The target is a RusA family crossover junction endodeoxyribonuclease from Sphingomonas.

Target sequence: MAPESLLVTFMVPGIPVAKGRARATARGGVARMYTPAKTRAYEDLIRCSAARAMGDRRPVDGPVVVTVTAFLGMPKAMSKAKRALALDGLIKPVTRPDADNYAKAALDGCNAILFKDDSQIADLIVRKRYSDTPRLVITMEIEGDDQ

Starting nanobody, numbered sequentially along the chain: QVQLVESGGGLVQAGGSLRLSCAASGNDAEYNFWGWYRQTPGSQRELVATIFRVRSSSAGNTNYVDSVKGRFTISGDNAKNTVYLQMSSLKPEDTAVYYCNLLAIDIVRNEVNDYWGQGTQVTVSS

The two are predicted to dock like this:
Amino acid sequence: MAPESLLVTFMVPGIPVAKGRARATARGGVARMYTPAKTRAYEDLIRCSAARAMGDRRPVDGPVVVTVTAFLGMPKAMSKAKRALALDGLIKPVTRPDADNYAKAALDGCNAILFKDDSQIADLIVRKRYSDTPRLVITMEIEGDDQ
Amino acid sequence: QVQLVESGGGLVQAGGSLRLSCAASGNDAEYNFWGWYRQTPGSQRELVATIFRVRSSSAGNTNYVDSVKGRFTISGDNAKNTVYLQMSSLKPEDTAVYYCNLLAIDIVRNEVNDYWGQGTQVTVSS
Repeated sequence: MAPESLLVTFMVPGIPVAKGRARATARGGVARMYTPAKTRAYEDLIRCSAARAMGDRRPVDGPVVVTVTAFLGMPKAMSKAKRALALDGLIKPVTRPDADNYAKAALDGCNAILFKDDSQIADLIVRKRYSDTPRLVITMEIEGDDQ
Repeated sequence: QVQLVESGGGLVQAGGSLRLSCAASGNDAEYNFWGWYRQTPGSQRELVATIFRVRSSSAGNTNYVDSVKGRFTISGDNAKNTVYLQMSSLKPEDTAVYYCNLLAIDIVRNEVNDYWGQGTQVTVSS
């Protein structure tokens, strides 16, 4: 009998913040890299949301499928007709930040909470969508325990 | 086209109870992430509770914000395409318009559809 898939889905409230590019500065002849404070604070919010969703469960072993959906606020200049299409998913965000940077923030926040290491991610799906209620939704699919 | 219809709102005294319902017509998605949100005038919608349901399974998980834990219970009925919010020990601070949300997830087509109801008013008098 094949093990049943196990799914965890949770929401991170607030306007999604994509992983900022590490910035390099060259002072005293040494390049330095840092993560912006806004990105770090958002990753902490993701971490807290993931921990709440997992409860007492330990990070999973084995391969996982991770889906990240970033719901983004619509530009103020968007016409009423276009806003309706955007809410229906017919118009999608095509501006920065890039989808993969939302994934990087999500994975960094979920590491050691949903899964032990992001090397376990066999499939990664990332979406950008418009919404009147900005939020990030993360889904992890895992295979059930054989025991 | 999927439509969400909320019901069960109204006026209730503090300490009372209400049960909200949200029925989704036309939804056949396998993975369904339901939520209840609430909003007061001048504020953004805030999460109240979520329930994740798989249509072909009894599996699901719930989550609650701290301010409603122990007082509110979210539940679902896959056969009726319906989610419920049982609200108990209501406080005046719970007064808001409550919105049902369904995020229907189609892994095979790599699609996600985000549906919202019109909202139902809950008023808790002191």

All structures and effects on binding described here are computed predictions, untested by experiment.

## Mutant 1

True or false: compared with the starting nanobody, D106R/D114F alters predicted binding very little.

Result: False; predicted binding deteriorates sharply. In the starting CDR3 loop, Asp114 lies against target Phe71 and forms a salt bridge with target Arg135, while Asp106 has no stable contact. The mutant cannot be placed reliably on the target. Losing the charge pair is a plausible cause, though the two changes are not tested separately.

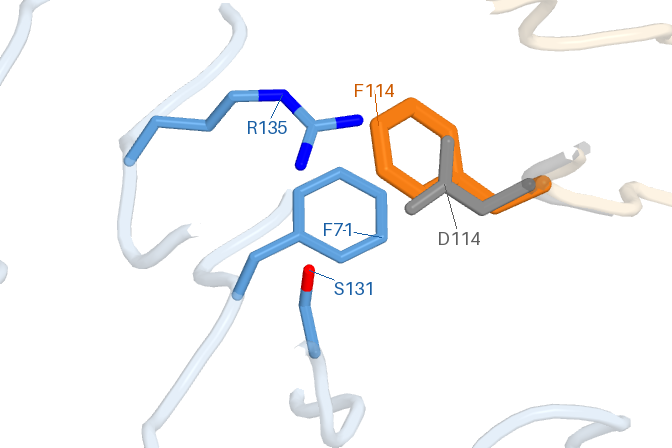
D114F laid onto the parent's pose near target Phe71 and Arg135, with the old side chain gray, the new one orange and target residues blue. Each close-up shows one of several predicted models, with close polar atoms joined by dashes; the text counts only contacts that most of the models share.

## Mutant 2

Is the N101D/I107P/N110Y mutant predicted to strengthen or weaken binding?

Result: It is predicted to weaken it greatly. The parent's Asn110 hydrogen-bonds to target Arg127, while its Asn101 and Ile107 only graze target Arg135 and Glu141, respectively. No dependable complex emerges, perhaps because proline distorts CDR3 or tyrosine cannot reproduce the hydrogen bond.

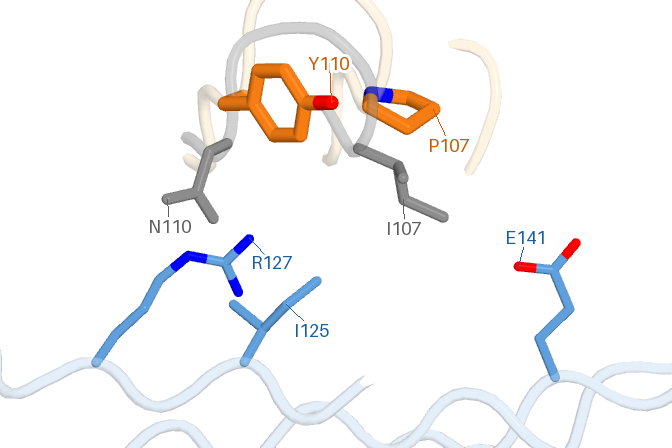
N110Y and I107P laid onto the parent's pose beside target Ile125, Arg127 and Glu141.

## Mutant 3

How would F33L/L103I affect the interaction with the target?

Result: It is expected to weaken it severely. The parent's Phe33, in CDR1, covers target strand residues Thr9, Phe10, Met11 and Val137, and its Leu103 meets target Phe71 and Val137. Both replacements are hydrophobic, yet the mutant's placement is uncertain, suggesting that shape also matters on this patch.

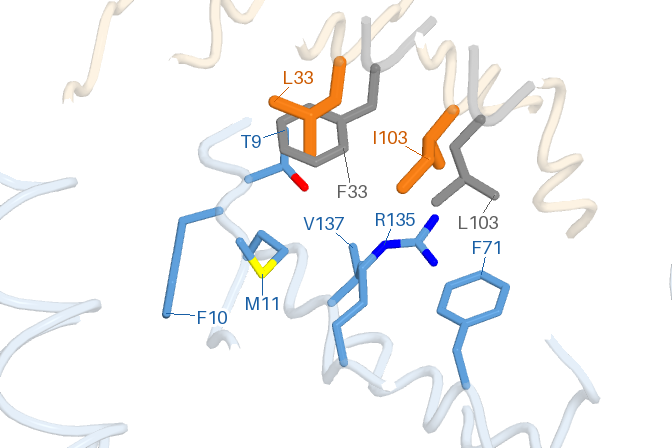
F33L/L103I with target Thr9, Phe10, Met11, Phe71 and Val137.

## Mutant 4

True or false: Y31R/L103F makes little difference to predicted binding.

Result: False; predicted binding improves, and this mutant becomes the parent sequence. Binder Arg31 keeps tyrosine's contact with target Leu7 and adds salt bridges to target Glu141 and Asp146. Binder Phe103 retains target Phe71 and Val137 and also reaches Thr69. The charge pairing, the broader ring or both may account for the gain.

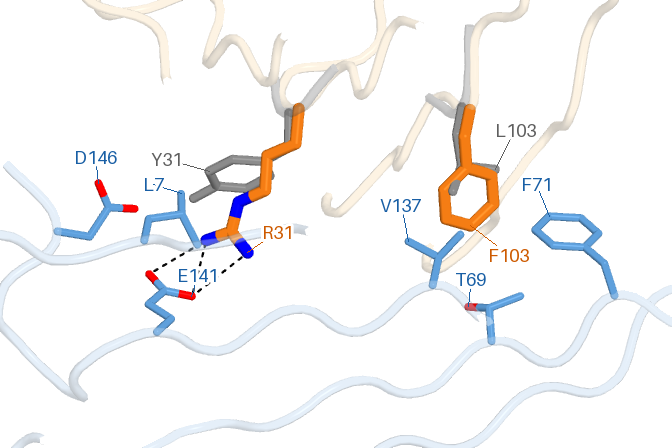
Y31R/L103F with target Leu7, Thr69, Phe71, Val137, Glu141 and Asp146.

## Mutant 5

Is N110R/D114M predicted to tighten or loosen binding?

Result: It is predicted to loosen it greatly, leaving no trustworthy pose. Methionine cannot replace the salt bridge from binder Asp114 to target Arg135, and arginine puts a positive charge where binder Asn110 bonds to target Arg127. Either could suit this basic surface poorly.

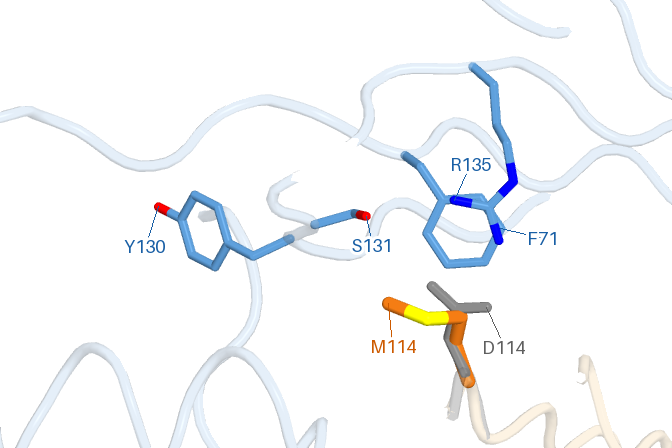
D114M laid onto the parent's pose near target Phe71, Tyr130, Ser131 and Arg135.

## Mutant 6

What would V54F/V112L do to the interaction?

Result: It would weaken the modelled interaction considerably. The parent's Val54, in CDR2, only brushes target Leu7, while its Val112 rests against target Arg127 and Arg129. Larger side chains may crowd these sites, but there is no reliable mutant complex to show this.

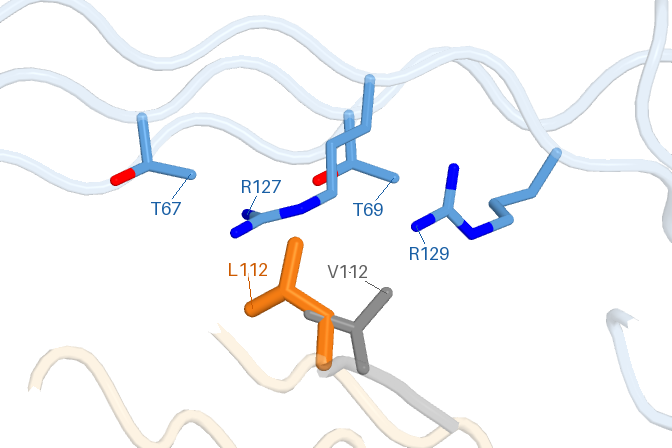
V112L with target Thr67, Thr69, Arg127 and Arg129.

## Mutant 7

True or false: R31K/N110W is predicted to bind much like the parent sequence.

Result: False; predicted binding falls steeply, and the pose becomes uncertain. Lysine keeps the charge of binder Arg31 but may not bridge target Glu141 and Asp146 as well. Tryptophan may be too bulky where binder Asn110 bonds to target Arg127.

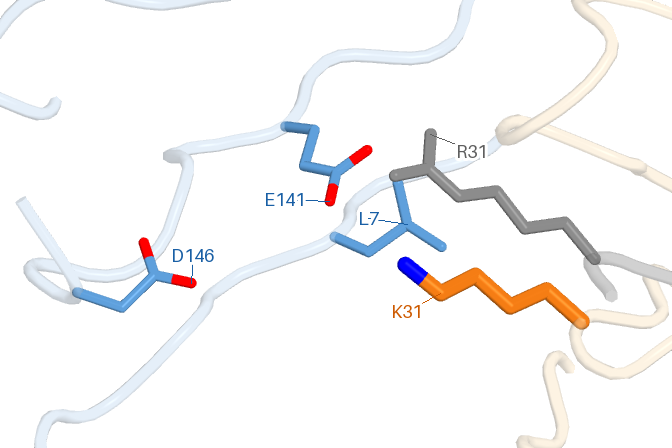
R31K with target Leu7, Glu141 and Asp146.

## Mutant 8

Is the F33L/F103P mutant expected to bind more strongly or more weakly?

Result: It is expected to bind far more weakly. Binder Leu33 keeps target Thr9 and Met11 but loses Phe10 and Val137. Binder Pro103 keeps target Phe71 but loses Thr69 and Val137. New contacts elsewhere, including a hydrogen bond from binder Asn101 to target Arg135, apparently cannot offset the thinner hydrophobic cover.

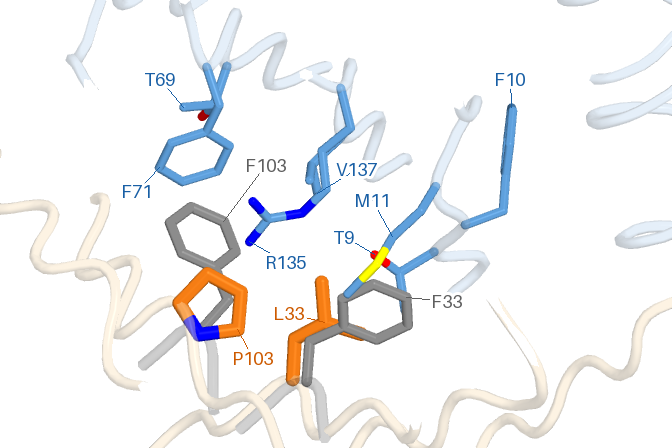
F33L/F103P with target Thr9, Phe10, Met11, Thr69, Phe71 and Val137.

## Mutant 9

How would I107V/E111D alter the interaction?

Result: It is predicted to strengthen it, and this mutant becomes the parent sequence. Binder Glu111 has no lasting partner, whereas Asp111 forms a salt bridge with target Arg129. The shorter side chain may position its charge better. Neither residue at binder position 107 makes steady contact, although an indirect contribution remains possible.

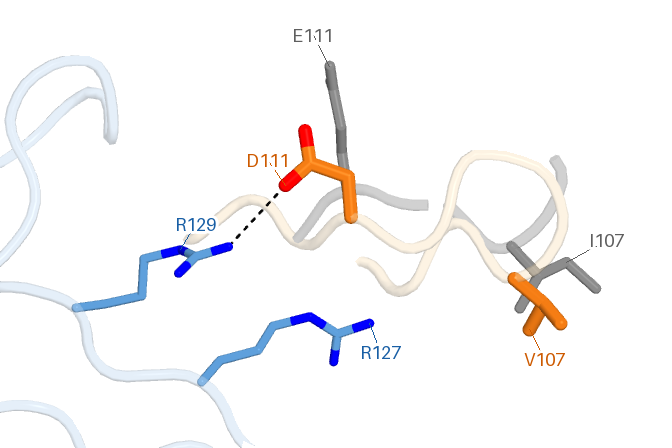
I107V/E111D with target Arg127 and Arg129.

## Mutant 10

True or false: F33L/F52Y/N110H leaves predicted binding about the same.

Result: False; predicted binding is much poorer. Binder Leu33 loses phenylalanine's contact with target Val137. Binder Tyr52 still meets target Leu7 and Thr9, and binder His110 still hydrogen-bonds to target Arg127, now through backbone. These modest differences do not clearly explain so large a drop.

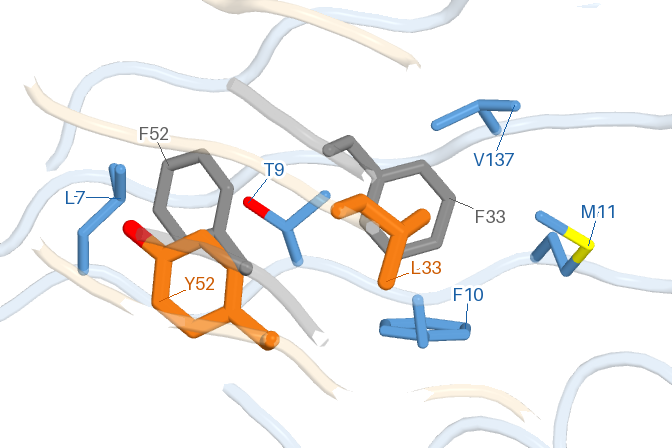
F33L and F52Y with target Leu7, Thr9, Phe10, Met11 and Val137.

## Mutant 11

Is R31Y/F52Y/N110H predicted to strengthen or weaken binding?

Result: It is predicted to weaken it substantially. Binder Tyr31 keeps target Leu7 but gives up the salt bridge to Glu141, and binder Phe33 slips off target Val137. Binder Tyr52 retains the old contacts. The losses may outweigh the added packing, which includes binder His110 against target Val65 and Ile125.

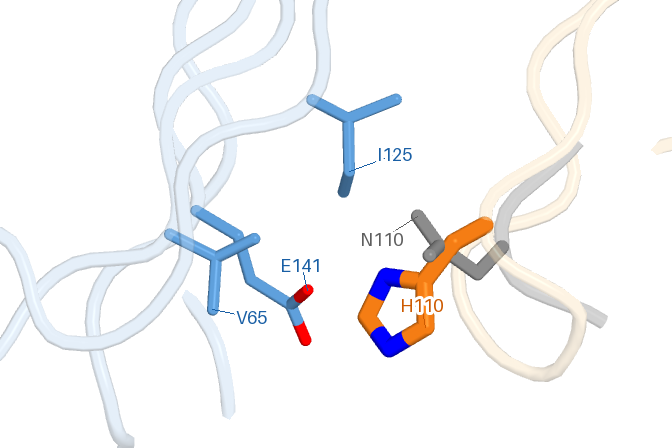
N110H, with the parent laid onto the new pose, beside target Val65, Ile125 and Glu141.

## Mutant 12

How would D111G/D114P affect the interaction?

Result: It is expected to weaken it drastically, with no credible pose remaining. The changes remove the binder aspartates that pair with target Arg129 and Arg135. Flexible glycine and rigid proline may also reshape CDR3.

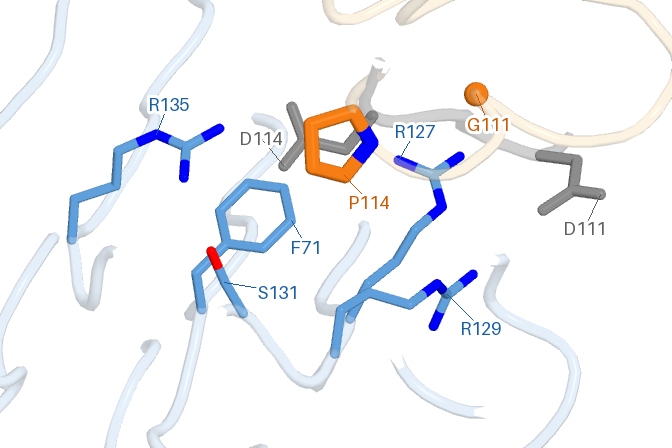
D111G/D114P laid onto the parent's pose near target Phe71, Arg127, Arg129 and Arg135.

## Mutant 13

True or false: compared with the parent sequence, F52Y/F103L hardly alters predicted binding.

Result: False; predicted binding declines. Binder Tyr52 preserves the contacts with target Leu7 and Thr9, but binder Leu103 no longer reaches target Thr69, and binder Arg31 leaves target Leu7. Reduced packing may be the cost in this setting.

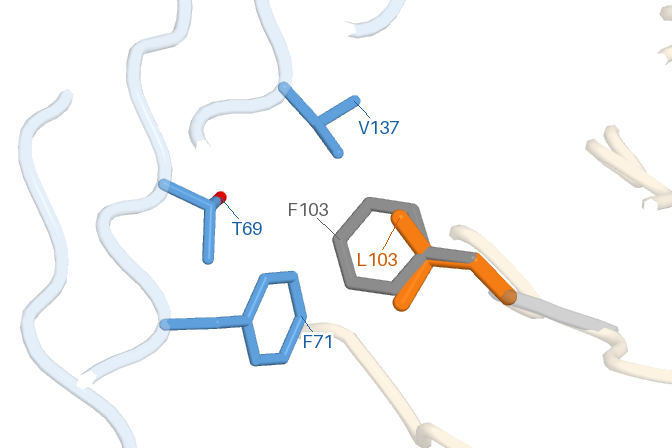
F103L with target Thr69, Phe71 and Val137.

## Mutant 14

Is the R31Y/N110H mutant predicted to gain or lose affinity?

Result: It is predicted to lose a great deal. Binder Tyr31 touches target Leu7 but lacks arginine's salt bridge to Glu141, while binder His110 offers only a backbone hydrogen bond to target Arg127, already asparagine's partner. The uncompensated loss may explain the drop, which occurs here even without F52Y.

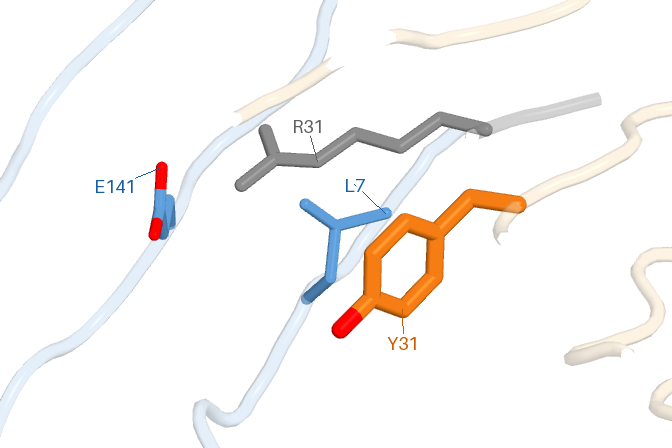
R31Y with target Leu7 and Glu141.

## Mutant 15

What would R31Y/F103L/N110H do to the interaction?

Result: It is predicted to strengthen it, and the changes are kept. The pose shifts. Binder His110 nestles against target Val65 and Ile125, hydrogen-bonds to Glu141 and makes a backbone hydrogen bond with Arg127. Binder Tyr31 bonds to the backbone of target Pro3, binder Val54 meets target Glu4, and binder Ile105 covers target Leu7 and Thr9. Losses include position 103's contact with target Thr69, binder Phe33's with target Val137, and binder Asp111's salt bridge to target Arg129.

Only F103L separates this mutant from mutant 14, so leucine is favored alongside Tyr31 and His110, perhaps because its smaller size permits the shift. Mutant 13 suggests that this benefit depends on the surrounding sequence.

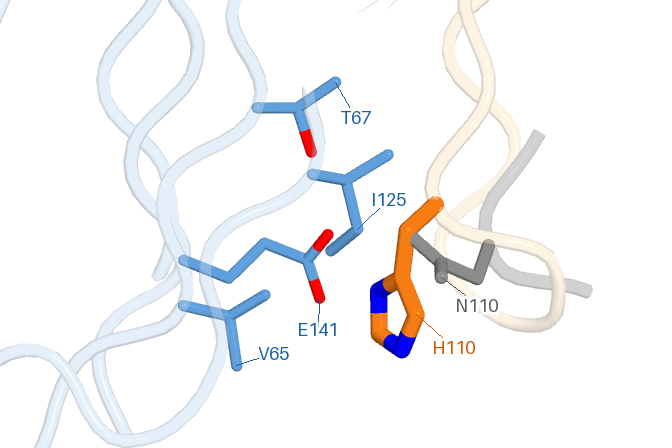
N110H, with the parent laid onto the new pose, beside target Val65, Thr67, Ile125 and Glu141.

## Which design comes out best?

Mutant 15 does, with predicted binding far better than the starting nanobody's and a confidently modelled interface. Positions 31 and 103 have reverted, leaving I107V/N110H/E111D as the net changes.

Final sequence: QVQLVESGGGLVQAGGSLRLSCAASGNDAEYNFWGWYRQTPGSQRELVATIFRVRSSSAGNTNYVDSVKGRFTISGDNAKNTVYLQMSSLKPEDTAVYYCNLLAIDVVRHDVNDYWGQGTQVTVSS

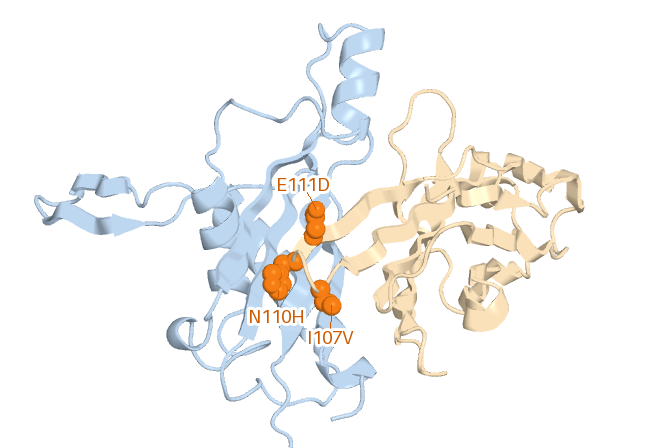
The final complex, with the target pale blue, the binder pale orange and side chains that differ from the start as orange spheres.

## What does this target want from a binder?

The predictions favor hydrophobic cover over the target's strands: binder Phe33 on target Thr9, Phe10 and Met11, binder Phe52 and Ile105 on target Leu7 and Thr9, and binder Leu103 on target Phe71 and Val137. They also favor short acidic side chains facing the target's arginines, with binder Asp114 at Arg135 and binder Asp111 at Arg127 or Arg129, depending on the pose.

Binder positions 31, 103 and 110 are best chosen together. Arg31 and Phe103 do well with Asn110, while Tyr31 and Leu103 with His110 do better still. Each set gives target Glu141 a polar partner.

The predictions disfavor mutants that replace binder Asp114, shrink Phe33 to leucine, put proline in CDR3, or place tyrosine, tryptophan or arginine at position 110. Each of these changes appears only alongside others, so its individual cost remains uncertain.